Edits to a minibinder against a DUF7079 domain-containing protein

The target was a DUF7079 domain-containing protein from Burkholderiaceae, and the sequence used may represent only one domain of it. Its site was a largely helical surface bearing both hydrophobic and charged side chains.

Target sequence: MLDGLSQNDREFIWEVMSEFFVDTEIDYDFEARRLGNFPREVLQEIFFREVAPVCGPNFLTPVPPIWLGFDAKLVKREINDLLARRKQSVARRLLCEANILFYRFWLRDTWKAVEAALERTLAAQGAKEPR

Starting 73-residue binder: MNHEKAAFEPMMFFYLKQYNRLKAQGDDEKAEEFKKAYDEVERKYNRGEYDDDEAIIDAYLEFVRMIRIVLLQ

A model of the two together, with the target as the first chain:
Amino acid sequence: MLDGLSQNDREFIWEVMSEFFVDTEIDYDFEARRLGNFPREVLQEIFFREVAPVCGPNFLTPVPPIWLGFDAKLVKREINDLLARRKQSVARRLLCEANILFYRFWLRDTWKAVEAALERTLAAQGAKEPR
Amino acid sequence: MNHEKAAFEPMMFFYLKQYNRLKAQGDDEKAEEFKKAYDEVERKYNRGEYDDDEAIIDAYLEFVRMIRIVLLQ
């Protein structure tokens, strides 16, 4: 699924996507323009399988701790730790898959907003490039 | 930030959300089932019981069971 991405590309995507989980106004178009070079299917899988499990809890607590932006180094470390723990046992894998399914449902409108911004970005790029 | 806590926040959030909904509907007895589920996950997490894979599987199975209760309403 992600076999066409360098680690630098994945880490960049992680940093950008963490901005969709802050407890302030989110500029979907600004962030989507930063993601425009990556396939939609790849972005969707990274969003739900890697970023949401780490950053999504910010939306689930009564007092979200992240208001203005995530620490990119912390997000990288936490996602790498998640991916390593996913491999530790069948029990850990099952819990992770259940959480991914929960976030696919819970954040479906957030993802629709991201997709709409990605579509607007593509449309704007097509308008600039003559046939 | 402790990654293990993040792994249990979706089920705890689900239980709290259903508790609040059922309380608003006046179904105090069913609401209490979800509150107890929330409290049990929190307690077990705080006591380090989820270092045991069997405890994780039990929590996952309870989560599925409680979801099915909501879907059958």

Nothing was measured in the laboratory, and every structure and outcome here is a computational prediction. At each step, a script made one edit to the template, meaning the best design so far, and the variant was compared with that template.

1. The first edit was alanine 7 to phenylalanine, in the binder's first helix, where the alanine's backbone hydrogen-bonded to target Asn99. The mutant looked like a step backward in predicted binding. It could not be placed reliably on the target, perhaps because a ring needed more room than this close approach allowed.

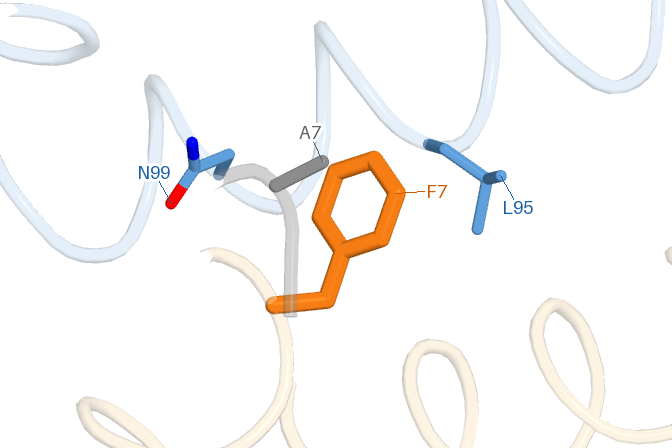
Alanine 7 to phenylalanine, with the old side chain in gray, the new one in orange, and target Leu95 and Asn99 in blue. These views use one predicted model apiece and draw its polar contacts as dashes; the discussion ignores those that don't recur across predictions.

2. Further along that helix, phenylalanine 13 to leucine replaced a ring that rested against target Leu60, Phe102 and Trp106. The edit was predicted to render the binder far less potent. No dependable binding arrangement emerged, suggesting that the smaller leucine could not fill this broad hydrophobic patch.

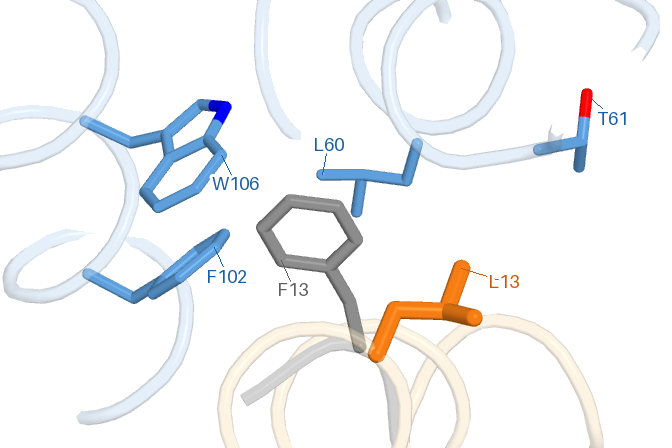
Phenylalanine 13 to leucine, with target Leu60, Thr61, Phe102 and Trp106.

3. Glutamate 4 to isoleucine altered a first-helix residue that lay against target Arg85 and formed salt bridges with it and Arg92. In the presence of isoleucine, modelled binding appeared diminished. The variant's placement was uncertain, but an uncharged side chain could not have kept the salt bridges, which probably accounted for the loss.

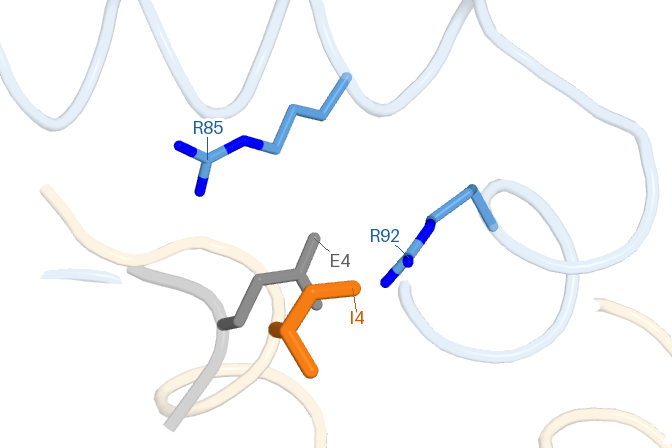
Glutamate 4 to isoleucine, with target Arg85 and Arg92.

4. Histidine 3 to phenylalanine changed the neighbouring residue, which touched target Arg85. In short, the prediction was better binding, and the variant became the template. The new ring kept Arg85 and also reached target Arg92, Leu95 and Cys96, so greater hydrophobic burial was a plausible cause. Binder Phe14 came against target Phe102 and Phe105, while binder Glu4 lost its salt bridge to Arg85 and binder Ala7 its hydrogen bond to Asn99.

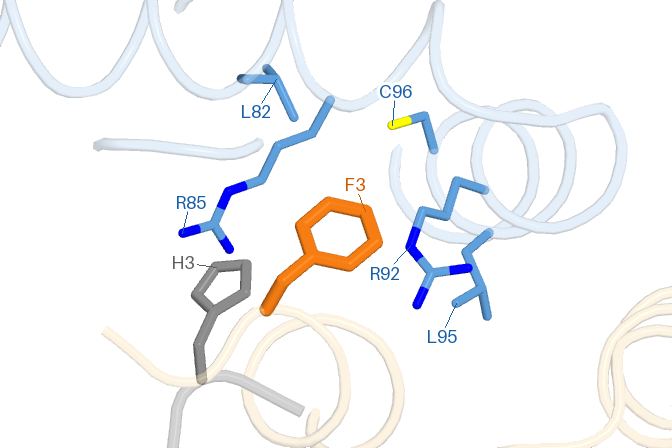
Histidine 3 to phenylalanine, with target Leu82, Arg85, Arg92, Leu95 and Cys96.

5. Phenylalanine 13 to leucine was tried on the new template, where the ring still met target Leu60, Phe102 and Trp106. This mutant looked like a long step backward in computed binding. Again there was no trustworthy model of the complex, so Phe3 had apparently not relieved the binder's dependence on Phe13.

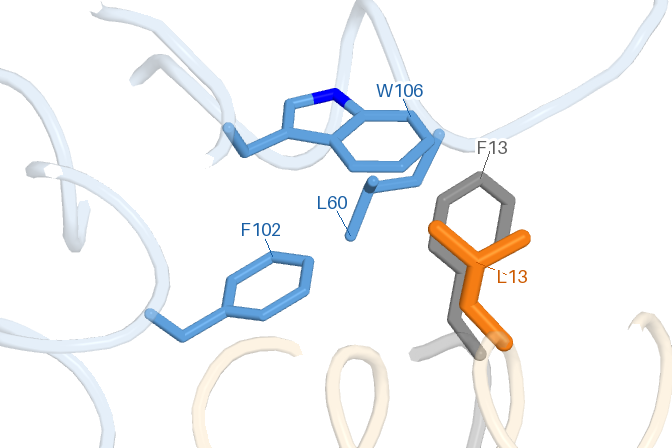
Phenylalanine 13 to leucine, with target Leu60, Phe102 and Trp106.

6. Proline 10 to asparagine replaced a residue within the first helix that contacted target Leu60 and Phe102. The edit was predicted to make the binder more potent, and it was carried forward. The binder shifted on the target, bringing Asn10 against target Pro57 and Leu60 and restoring the salt bridge from binder Glu4 to target Arg85. Asparagine has the backbone amide hydrogen that proline lacks, so a more regular helix may have contributed.

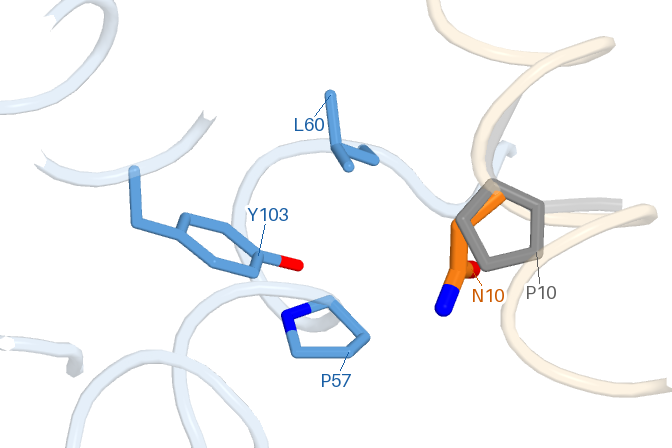
Proline 10 to asparagine, with target Pro57, Leu60 and Tyr103.

7. Phenylalanine 13 to leucine was next applied to the shifted template, in which the ring lay on target Leu60, Thr61 and Pro62. With leucine present, predicted binding appeared reduced. Leu13 retained only Leu60, suggesting that the ring's reach mattered in this arrangement too.

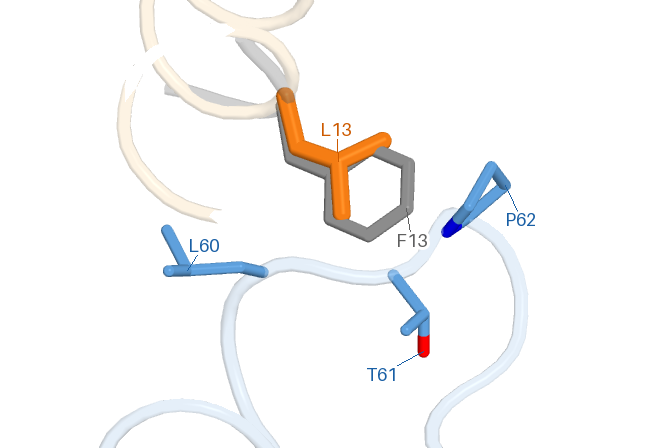
Phenylalanine 13 to leucine, with target Leu60, Thr61 and Pro62.

8. Lysine 17 to proline edited a first-helix residue that only grazed target Phe59 and Leu60. The computed verdict was much worse binding, with no reliable placement of the variant. Because the lysine had made so little contact, the likelier cause was distortion of the helix by proline.

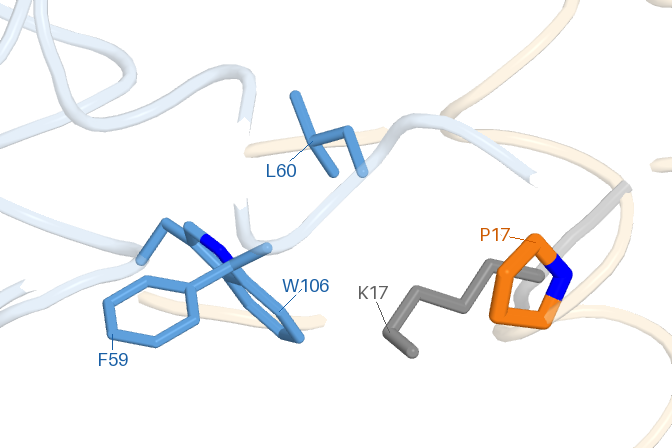
Lysine 17 to proline, with target Phe59, Leu60 and Trp106.

9. Glutamate 4 to lysine reversed the charge of a residue that paired with target Arg85 and Arg92 and leaned on Arg92 and Leu95. In the prediction, the mutant looked like a severe setback. It found no convincing position on the target, as might be expected if the arginines repelled the new positive charge.

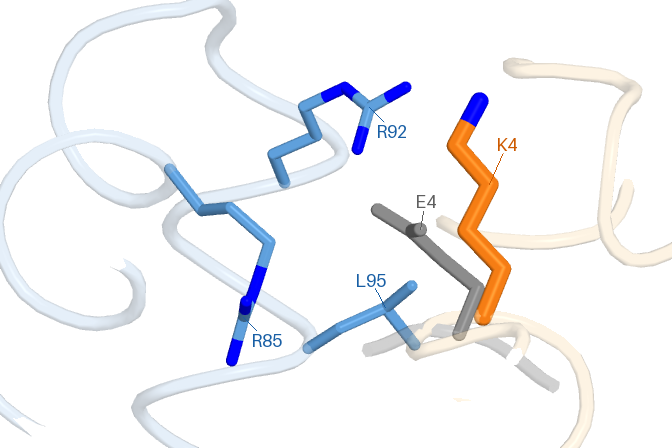
Glutamate 4 to lysine, with target Arg85, Arg92 and Leu95.

10. Phenylalanine 13 to methionine put a flexible chain in place of the ring on target Leu60, Thr61 and Pro62. The edit was expected to render the binder far less potent. Met13 kept Leu60 and Pro62 but not Thr61, a small change in contacts for so large a loss. Together with the leucine variants, this suggested a need for a flat, rigid ring beyond hydrophobicity alone.

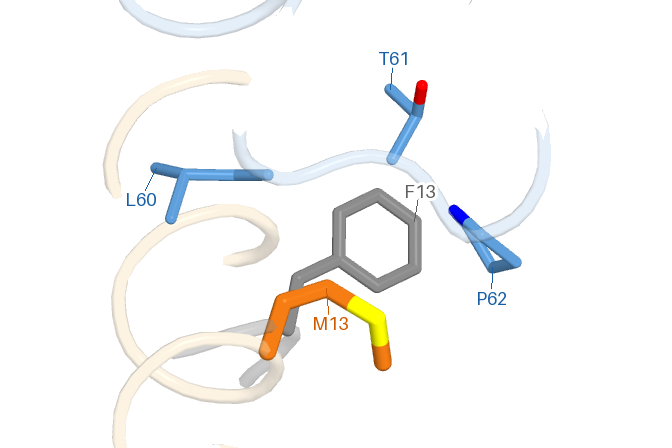
Phenylalanine 13 to methionine, with target Leu60, Thr61 and Pro62.

11. Glutamate 4 to aspartate shortened the acid that bridged target Arg85 and Arg92 and touched Leu95. In its presence, modelled binding appeared greatly enhanced, and the variant became the template. Asp4 kept the same partners, but the binder shifted again. Binder Phe3 left target Leu95, Cys96 and Asn99 for Val54 and Asp81, and binder Met1 also reached Val54. The shorter acid may have held the arginines from a position that seated the start of the helix better.

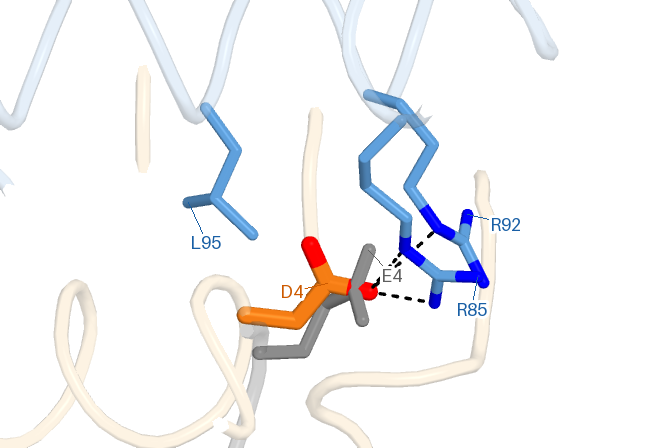
Glutamate 4 to aspartate, with target Arg85, Arg92 and Leu95.

12. Alanine 6 to glutamine lengthened a first-helix residue that had no consistent contact with the target. Put briefly, the prediction was no change, and the template was kept. Gln6 hydrogen-bonded to target Asn99 and Tyr103 and to the backbone of Pro53. These bonds may only have repaid the cost of ordering a flexible side chain and removing its water.

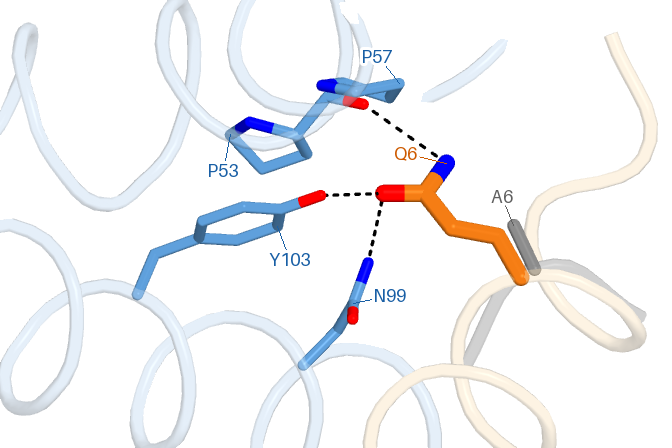
Alanine 6 to glutamine, with target Pro53, Pro57, Asn99 and Tyr103.

13. Tyrosine 45 to phenylalanine removed a hydroxyl from a second-helix residue that made no lasting target contact. The mutant looked neutral in predicted binding and was not retained. Phe45 likewise stayed clear of the target, which probably explained the result. Elsewhere, binder Ile57 and Tyr60 met target Leu94 and Glu97, respectively, while binder Asp53 lost a salt bridge to target Arg92.

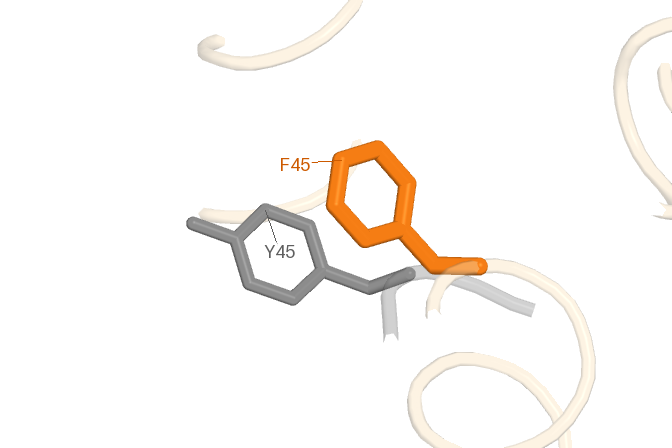
Tyrosine 45 to phenylalanine, with no target residue near enough to be drawn.

14. Leucine 16 to tyrosine edited a first-helix position that did not regularly touch the target. The edit was predicted to leave the binder about equally potent, and the template stood. Tyr16 found no stable partner on the target either, so the position seemed to lie outside the interface.

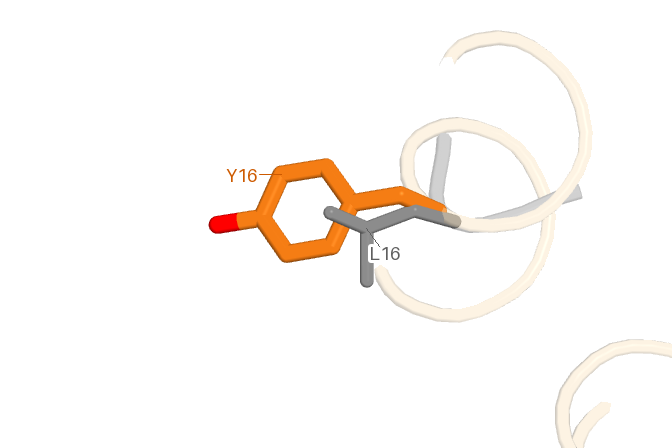
Leucine 16 to tyrosine, with no target residue near enough to be drawn.

15. Aspartate 4 to leucine exchanged the acid that paired with target Arg85 and Arg92, and rested on Arg92 and Leu95, for a hydrocarbon of similar shape. With leucine in place, computed binding appeared sharply diminished. Leu4 still lay against Arg92 and Leu95, but the salt bridges were gone. As with isoleucine and lysine, the result pointed to a need for negative charge.

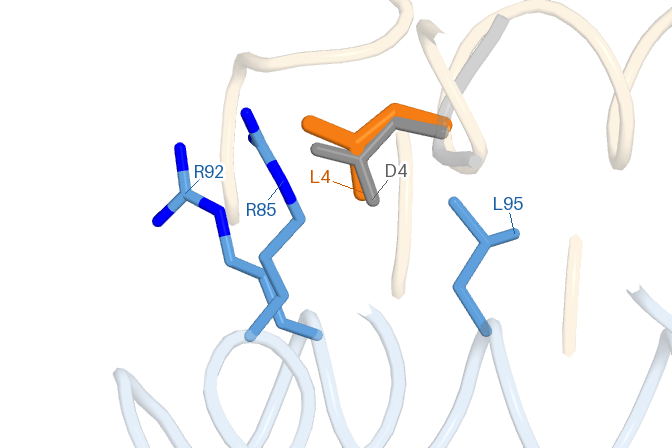
Aspartate 4 to leucine, with target Arg85, Arg92 and Leu95.

16. Phenylalanine 3 to isoleucine replaced the ring now lodged against target Val54, Asp81 and Leu82. In sum, the prediction was worse binding. Ile3 touched Leu82 and Arg85 but missed Val54 and Asp81, and binder Asn10 lost a hydrogen bond to target Tyr103. Since histidine had also fared worse than phenylalanine, the position seemed to call for both size and hydrophobicity.

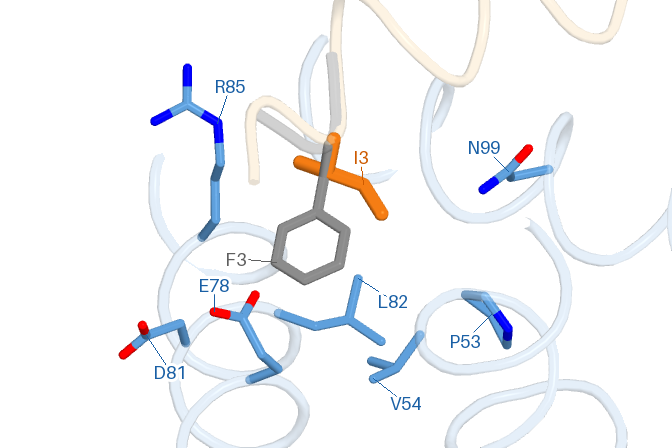
Phenylalanine 3 to isoleucine, with target residues including Val54, Asp81, Leu82 and Arg85.

17. Asparagine 10 to glutamine lengthened an amide that by now hydrogen-bonded to target Asn99 and Tyr103 and lay against Phe102. The mutant looked like a step backward in modelled binding. Gln10 kept the Tyr103 bond and contacted Leu60 and Phe102, but the Asn99 bond was lost, as was the contact between binder Ala7 and Asn99. The longer side chain probably fitted this polar spot less closely.

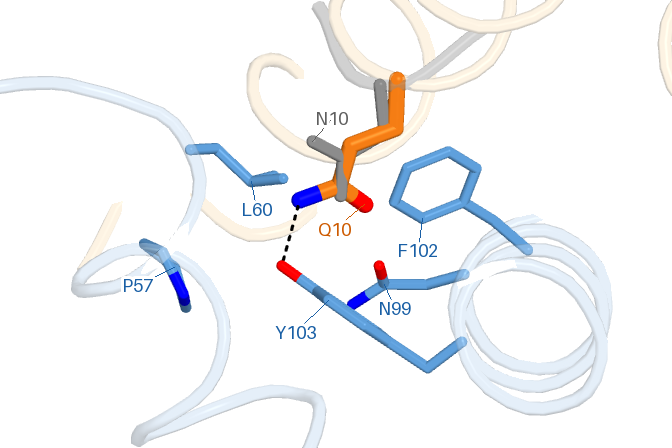
Asparagine 10 to glutamine, with target Pro57, Leu60, Asn99, Phe102 and Tyr103.

The best design overall came from step 11 and combined histidine 3 to phenylalanine, glutamate 4 to aspartate and proline 10 to asparagine. It was predicted to bind far better than the starting design, and its interface was modelled with confidence.

Final binder: MNFDKAAFENMMFFYLKQYNRLKAQGDDEKAEEFKKAYDEVERKYNRGEYDDDEAIIDAYLEFVRMIRIVLLQ

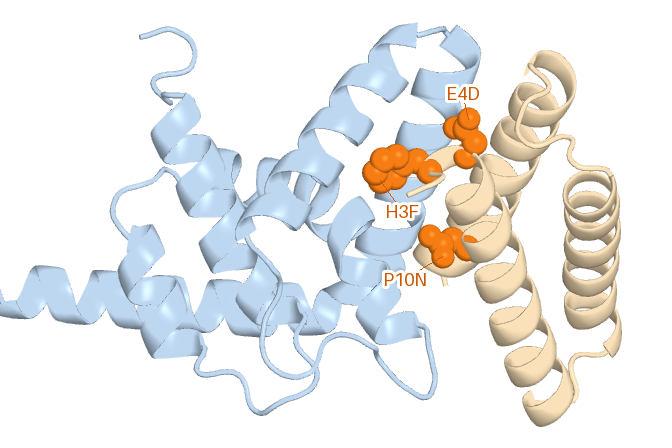
The final complex, with the target in pale blue, the binder in pale orange, and the side chains that differ from the start as orange spheres.

In the final model, the binder's third helix covered a largely hydrophobic stretch of the target. Binder Ile56, Tyr60, Phe63, Ile67 and Val70 ran along the target from Ala91 to Phe105, and binder Asp53 paired with target Arg92. In the first helix, binder Phe8 rested on target Leu95, and Phe14 on target Phe102 and Phe105. None of these binder positions was edited, so their preferences remained untested.

The predictions favored an acid at binder position 4, preferably aspartate, facing target Arg85 and Arg92. They favored phenylalanine at position 3, against target Val54, Asp81 and Leu82, and at position 13, against target Leu60, Phe102 and Trp106. Position 10 was best served by the short amide of asparagine, bonded to target Asn99 and Tyr103, and position 7 by alanine rather than a bulky ring. The edits at positions 6, 16 and 45 made little predicted difference. The choices to avoid were neutral or positive side chains at position 4, aliphatic substitutes for the rings at positions 3 and 13, a longer amide at position 10, and proline within the first helix.